The starting design is a 65-residue minibinder that sets its β-strands against peptidoglycan-recognition protein LD isoform X4 from Sophophora. All structures and binding effects here are computed rather than measured, and may be mistaken.

Target sequence: MDSNQSAVIAAQLPGLGYRLSLIEHDIWSDMDLHGQGSRLLDPFAVVSVYFTHTSSAACSDDCLELLHRLQQKHRLEELPYNFLITGDCQAFEARGWQYESHFAELPQATSLVVAFVGDFSQRPPSDCQLATAQALLLESLKRRRLHPEYNLFVVGNAEAVQQELQLWPRYGGRRRRKRREVE

Starting binder: SRRVERYTKEQMYELVEELRREGKIEQAERLRDMVDKGKGSLNLGDGLFVIYKKKKNIYVVIRED

Here is the predicted structure of the unmutated complex.
Amino acid sequence: MDSNQSAVIAAQLPGLGYRLSLIEHDIWSDMDLHGQGSRLLDPFAVVSVYFTHTSSAACSDDCLELLHRLQQKHRLEELPYNFLITGDCQAFEARGWQYESHFAELPQATSLVVAFVGDFSQRPPSDCQLATAQALLLESLKRRRLHPEYNLFVVGNAEAVQQELQLWPRYGGRRRRKRREVE
Amino acid sequence: SRRVERYTKEQMYELVEELRREGKIEQAERLRDMVDKGKGSLNLGDGLFVIYKKKKNIYVVIRED
Repeated sequence: MDSNQSAVIAAQLPGLGYRLSLIEHDIWSDMDLHGQGSRLLDPFAVVSVYFTHTSSAACSDDCLELLHRLQQKHRLEELPYNFLITGDCQAFEARGWQYESHFAELPQATSLVVAFVGDFSQRPPSDCQLATAQALLLESLKRRRLHPEYNLFVVGNAEAVQQELQLWPRYGGRRRRKRREVE
Repeated sequence: SRRVERYTKEQMYELVEELRREGKIEQAERLRDMVDKGKGSLNLGDGLFVIYKKKKNIYVVIRED
């Protein structure tokens, strides 16, 4: 066993009691993923997490109604994200750990996509939304559905999410573009 | 541990009164408002979350401890 991987897991959220309140897909969604989605079969292949935002209205109450409206915009298919974090700091499982995201531009077979619900181009997610995101990462590691040497990225027009997450241990960002610009 | 229970509307009003008896007045009023207005979900804090499944007219009460 790679002791560096164990140390990395222990260092991410050491001593923090985390609590993840996760609403599983079948509790809230009527969309059927069985037979429609490509599965994530190899947990050690999931080496990246892409954070984004829905670029939609936020919610503080009745976040489920907002999620259903977003589903309608996706032509009654399940939302393209693996998980969503709503403004009441609840994690919702859409495609979850068992199915690929529906983002063709991302490495679907090796990543999880997590969306903060709202528009975070200029304002950051709340502290409790950020804490919920950290708890989701920890839970993913605990379930062995995320490789302990994973990298975090932020995609979409979510500048305020990037500004918060760029200080996180596994943040990879858009390094290859910025490093090439220096030359 | 995690518990998931399914409540009727009448049982939800019983839960509202139960919360009031426990002194959790703000949570009780928020839950009453949800049930009265047919809101789809409500995070009551302390690991208590409620989802209203409108098609089946059932409330899913989720407790995380």

On binder strand 3, Phe49 rests on target Ile23, Gln90 and Phe92. Binder Lys39, Gly40 and Ser41 grip the target segment from Asp61 to Leu64, while binder Arg2 and Lys55 pair with target Glu24 and Asp30. Each trial makes one substitution in the incumbent, the best design so far.

Trial 1, L42F, enlarges a strand 2 leucine that only grazes target Asp61. The variant seems, in prediction, to bind far less strongly than the incumbent, and is dropped. No reliable placement emerges for it. Since Leu42 hardly meets the target, the ring may instead disturb the binder's own packing.

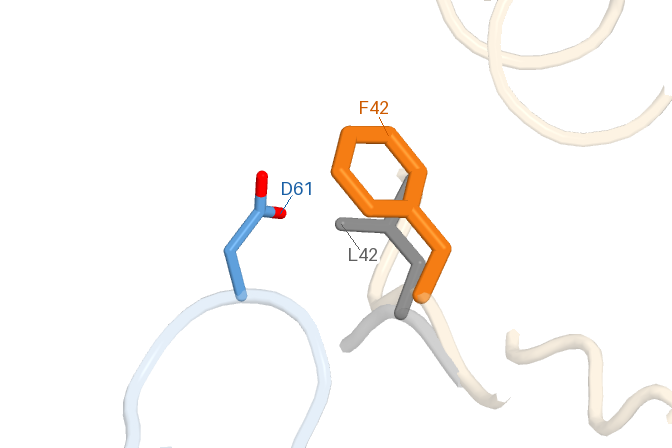
L42F beside target Asp61, with the old side chain gray, the new one orange and the target blue. Here and below, any dashes link polar atoms that lie close in one sampled model; the text counts only contacts that most of the models share.

Trial 2, I51F, puts a ring on strand 3, where isoleucine lightly touches target Ile23, Ile27, Trp28 and Leu64. The computed verdict is far worse, so Ile51 stays. The binder's position becomes uncertain; perhaps this patch, although hydrophobic, cannot accommodate a rigid ring.

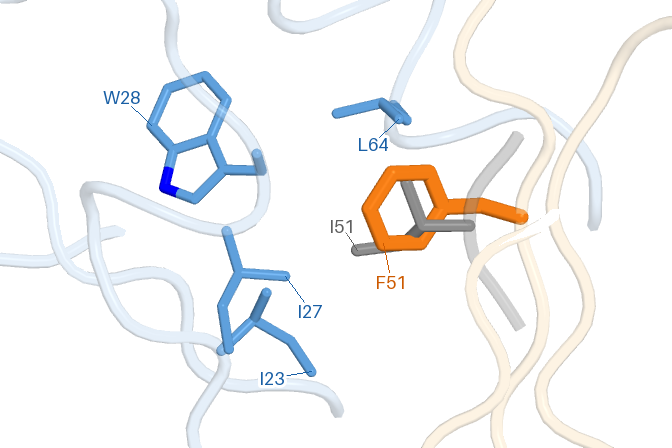
I51F among target Ile23, Ile27, Trp28 and Leu64.

Trial 3, F49W, expands the ring lying on target Ile23, Gln90 and Phe92. The predicted change in binding is a large decrease, and the incumbent stands. No convincing complex forms, plausibly because the indole needs more room than the site offers.

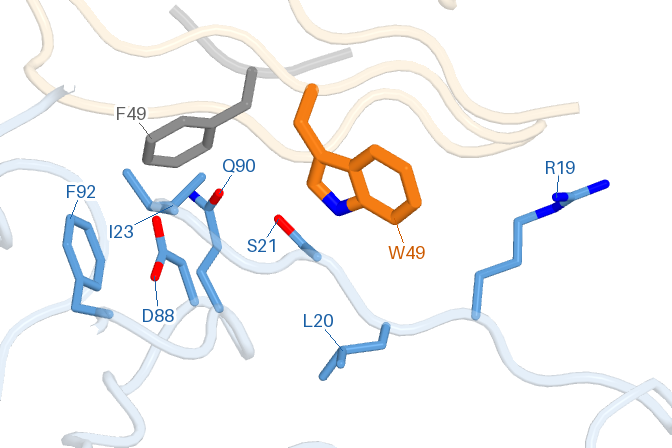
F49W with target Ser21, Ile23, Gln90, Phe92 and their neighbors.

Trial 4, K53N, shortens a strand 3 lysine that hydrogen-bonds to the backbone of target Ile27. Modelled binding is essentially unaltered, and Lys53 is retained. Asn53 only brushes Ile27, while binder Val60 now packs there. The lysine's charge and hydrogen bond appear dispensable, or their loss is offset.

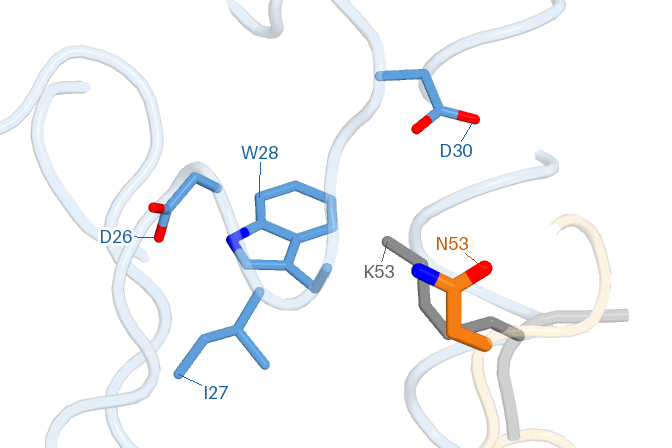
K53N near target Asp26, Ile27, Trp28 and Asp30.

Trial 5, I62E, places an acid on strand 4, where isoleucine skims target Ile23 and Ile27. Relative to the incumbent, it is expected to bind far worse, and is discarded. There is no dependable pose to inspect, but a carboxylate is costly to strip of water and probably suits these nonpolar neighbors poorly.

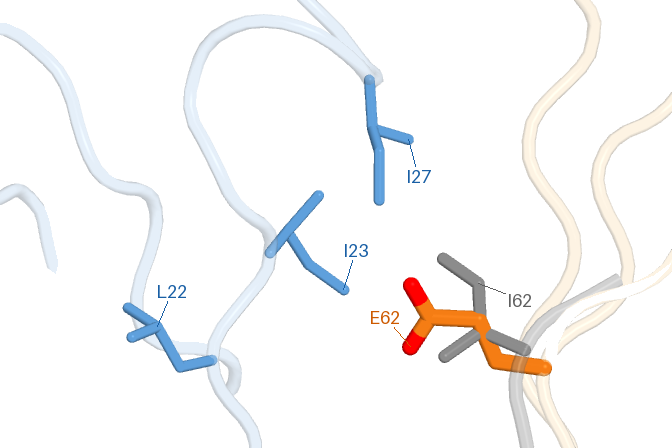
I62E facing target Leu22, Ile23 and Ile27.

Trial 6, F49T, trades the ring on target Ile23, Gln90 and Phe92 for a small polar side chain. The variant is predicted to bind more strongly and becomes the incumbent. Thr49 keeps the Ile23 contact and hydrogen-bonds to target Ser21 and Gln90. Binder Ile51 and Val60 settle onto target Ile27, and binder Asn43 onto Gln90, although binder Arg30 and Lys53 lose their links to target Asp61 and Ile27. Removing bulk may let the sheet seat more closely.

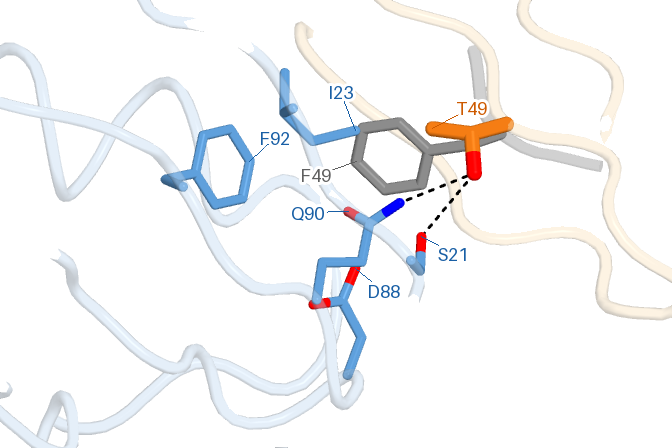
F49T with target Ser21, Ile23, Asp88, Gln90 and Phe92.

Trial 7, E64A, removes a strand 4 carboxylate from a side chain lying against target Arg19. The computed call is worse, so Glu64 stays. Alanine scarcely reaches the arginine, and binder residues 39 to 41 lose contacts with target Asp62 and Cys63. Lost charge attraction is a plausible cause.

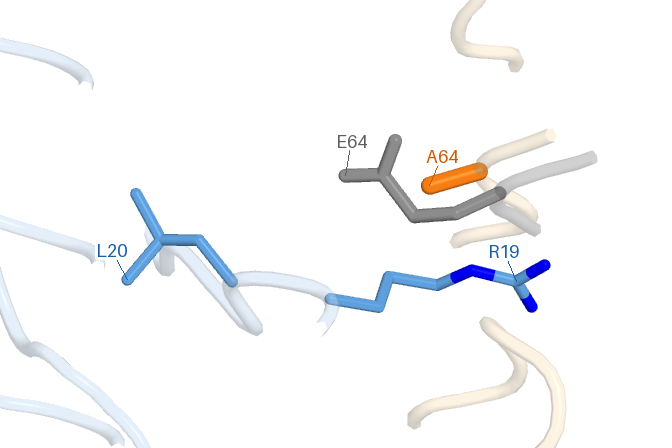
E64A beside target Arg19 and Leu20.

Trial 8, E64D, shortens that same glutamate against target Arg19 while keeping its charge. No clear change in binding is predicted, and the incumbent remains. Aspartate touches the arginine as faintly as alanine does, which suggests that negative charge matters more here than close packing.

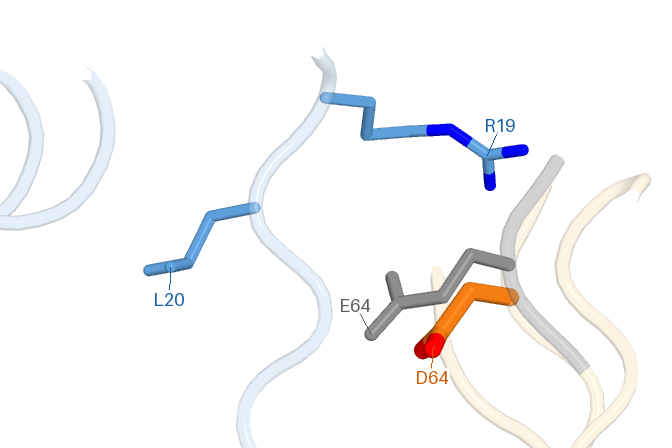
E64D beside target Arg19 and Leu20.

Trial 9, K39N, neutralizes a loop lysine that forms a salt bridge with target Asp61 and leans on Asp62. Modelled binding is impaired, and the lysine is kept. Asn39 preserves the Asp62 contact but not the bridge, so positive charge seems useful beside this acidic pair.

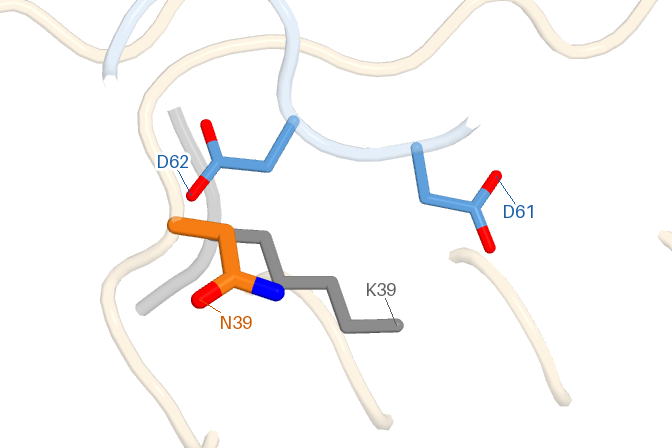
K39N opposite target Asp61 and Asp62.

Trial 10, K53L, replaces a lysine that now only skirts target Asp26 and Ile27. Relative to the incumbent, it is expected to bind far worse, and is set aside. Leucine makes slight contact with target Ile27 and Trp28, while binder residues 40 and 41 lose hydrogen bonds to target Asp62 and Cys63. Given the result with asparagine, polarity may be what this position needs.

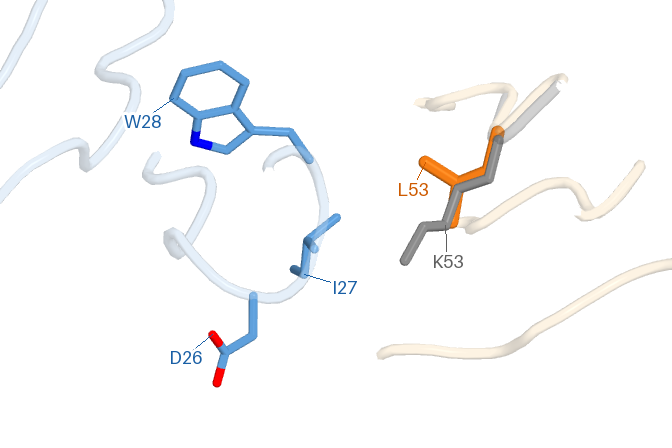
K53L near target Asp26, Ile27 and Trp28.

Trial 11, M34Y, alters a helix 2 methionine with no steady target contact. The modelled variant seems to bind far less strongly, so Met34 stays. Tyrosine makes no steady contact either, yet binder Gly40 switches its backbone hydrogen bond from target Asp62 to Glu65. Direct contacts do not explain the result; altered internal packing might.

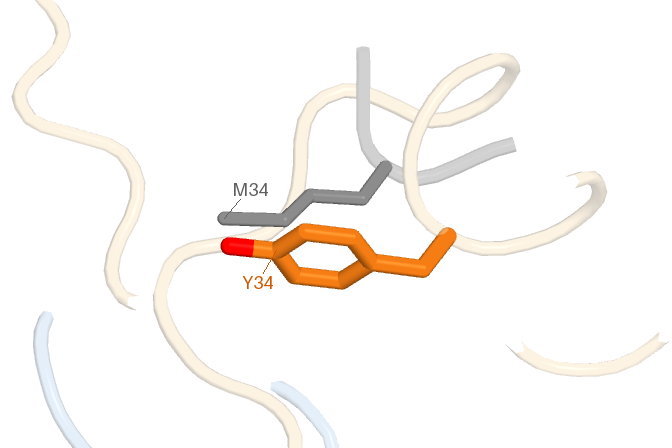
M34Y, with no target residue close enough to be drawn.

Trial 12, I51M, substitutes a flexible chain for the isoleucine now packed against target Ile23, Ile27 and Phe92. The predicted verdict is far worse, and the incumbent holds. Methionine reaches target Ile23, Ile27, Trp28 and Leu64, but binder Ser41 loses its hydrogen bonds to the backbone of target Cys63 and Leu64. Like phenylalanine, it may extend too far for a site suited to compact isoleucine.

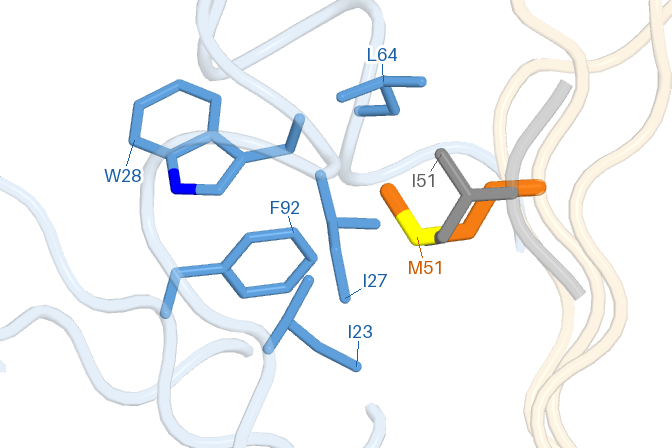
I51M among target Ile23, Ile27, Trp28, Leu64 and Phe92.

Trial 13, G40S, adds a side chain to the loop glycine whose backbone hydrogen-bonds to target Asp62. The predicted change in binding is an increase, and G40S joins F49T in the incumbent. Ser40 keeps that bond, nestles against target Leu64 and Glu65, and hydrogen-bonds to the latter. Binder Ser41 and Ile51 also gain packing on Leu64, and binder Lys53 regains its bond to target Ile27. Serine probably fills unused space and steadies the loop.

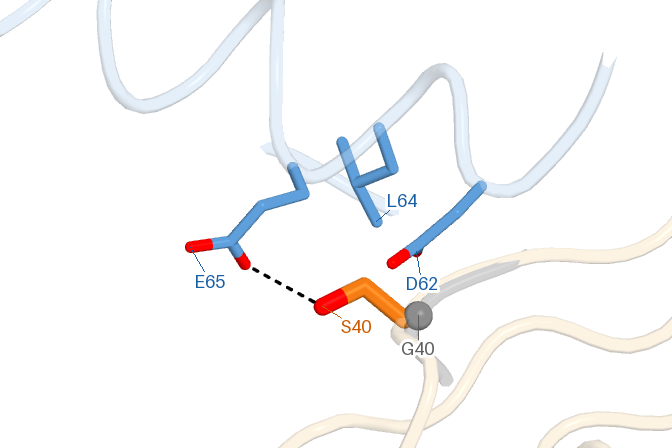
G40S with target Asp62, Leu64 and Glu65.

Trial 14, T49A, trims the threonine that contacts target Ile23 and hydrogen-bonds to Gln90. Modelled binding is about the same, and Thr49 is retained. Alanine only grazes target Ser21, Ile23 and Gln90. Elsewhere, binder Asp46 gains a backbone hydrogen bond to target Arg19, while binder Ser40 lets go of target Glu65. The benefit of F49T therefore probably owes more to losing the ring than to gaining a hydroxyl.

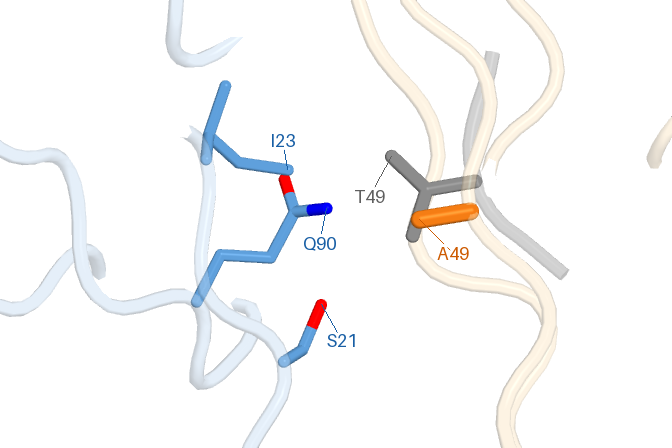
T49A facing target Ser21, Ile23 and Gln90.

Trial 15, S41R, puts a long cation on strand 2, where serine hydrogen-bonds with target Asp62, Cys63 and Leu64. Relative to the incumbent, it is expected to bind far worse, and is not kept. The binder cannot be placed with confidence. Despite the nearby acids, arginine is probably too large for such a close approach to the target backbone.

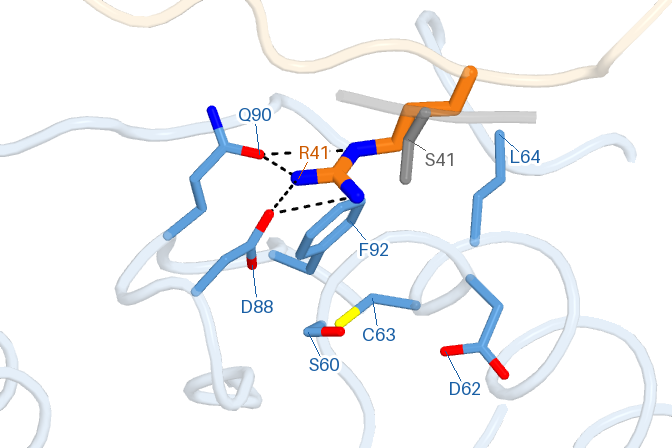
S41R with target Asp62, Cys63, Leu64, Asp88 and their neighbors.

Trial 16, I62V, takes one carbon from the isoleucine now resting on target Ile27. The variant is predicted to bind less strongly, so Ile62 stays. Valine hardly reaches Ile27, the binder shifts, and its Lys53 pairs with target Asp30. Together with I62E, this suggests a need for both hydrophobicity and reach.

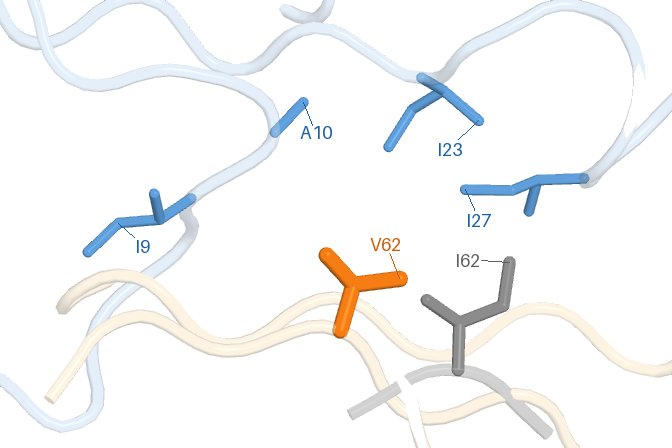
I62V near target Ile9, Ala10, Ile23 and Ile27.

Trial 17, K53F, replaces the lysine now hydrogen-bonded to the backbone of target Asp26 and Ile27. The computed call is far worse, and the incumbent stands. The ring lies against target Trp28 and Leu64, while binder Ser40 exchanges its bonds to target Asp62 and Glu65 for bonds to Asp61. As with leucine, a nonpolar residue here may draw the binder out of alignment.

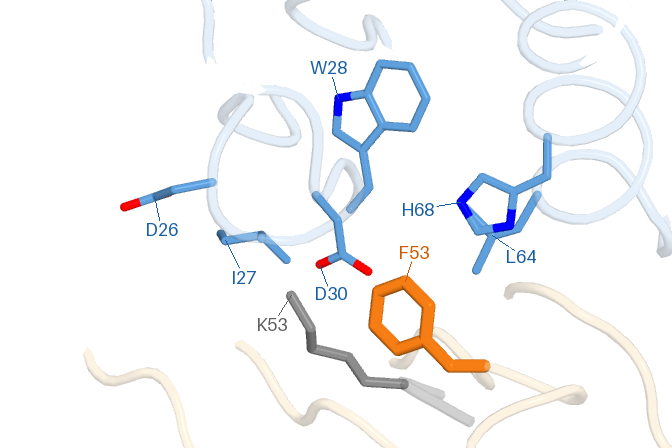
K53F among target Asp26, Ile27, Trp28, Asp30, Leu64 and His68.

The best design overall carries F49T and G40S, and is predicted to bind far better than the start, with a confidently modelled interface.

Its sequence: SRRVERYTKEQMYELVEELRREGKIEQAERLRDMVDKGKSSLNLGDGLTVIYKKKKNIYVVIRED

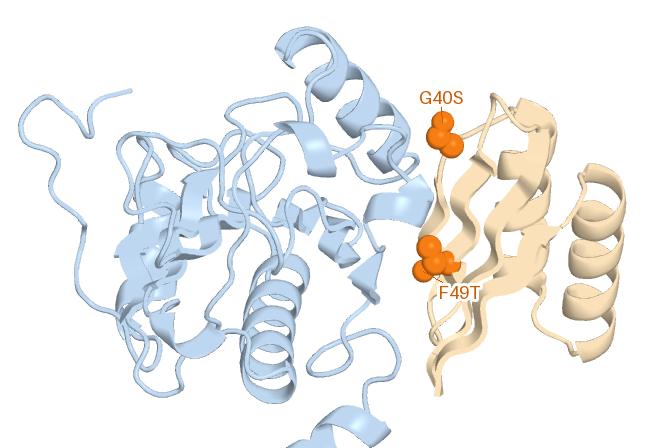
The whole final complex, with the target pale blue, the binder pale orange and the side chains from G40S and F49T as orange spheres.

Against this target, the predictions favor a closely fitted aliphatic center with polar anchors around it. Binder Ile51, Val60 and Ile62 cover target Ile27, with Ile51 also reaching target Ile23 and Leu64, and isoleucine is the best residue tried at both 51 and 62. Binder position 49 does best with something small, either threonine or alanine. Serines at 40 and 41 hydrogen-bond along the target stretch from Asp62 to Glu65.

At the rim, the predictions favor a positive charge at binder position 39, a negative one at 64 and a polar residue at 53. Binder Arg2, Lys54 and Lys55 also pair with target Glu24, Glu65 and Asp30, and binder Asn43 bonds to target Asp88, though no trial tests these. The changes to avoid, by prediction, are bulky replacements at binder positions 34, 41, 42 and 49, a longer or aromatic side chain at 51, a hydrophobic one at 53, and an acidic or shorter one at 62.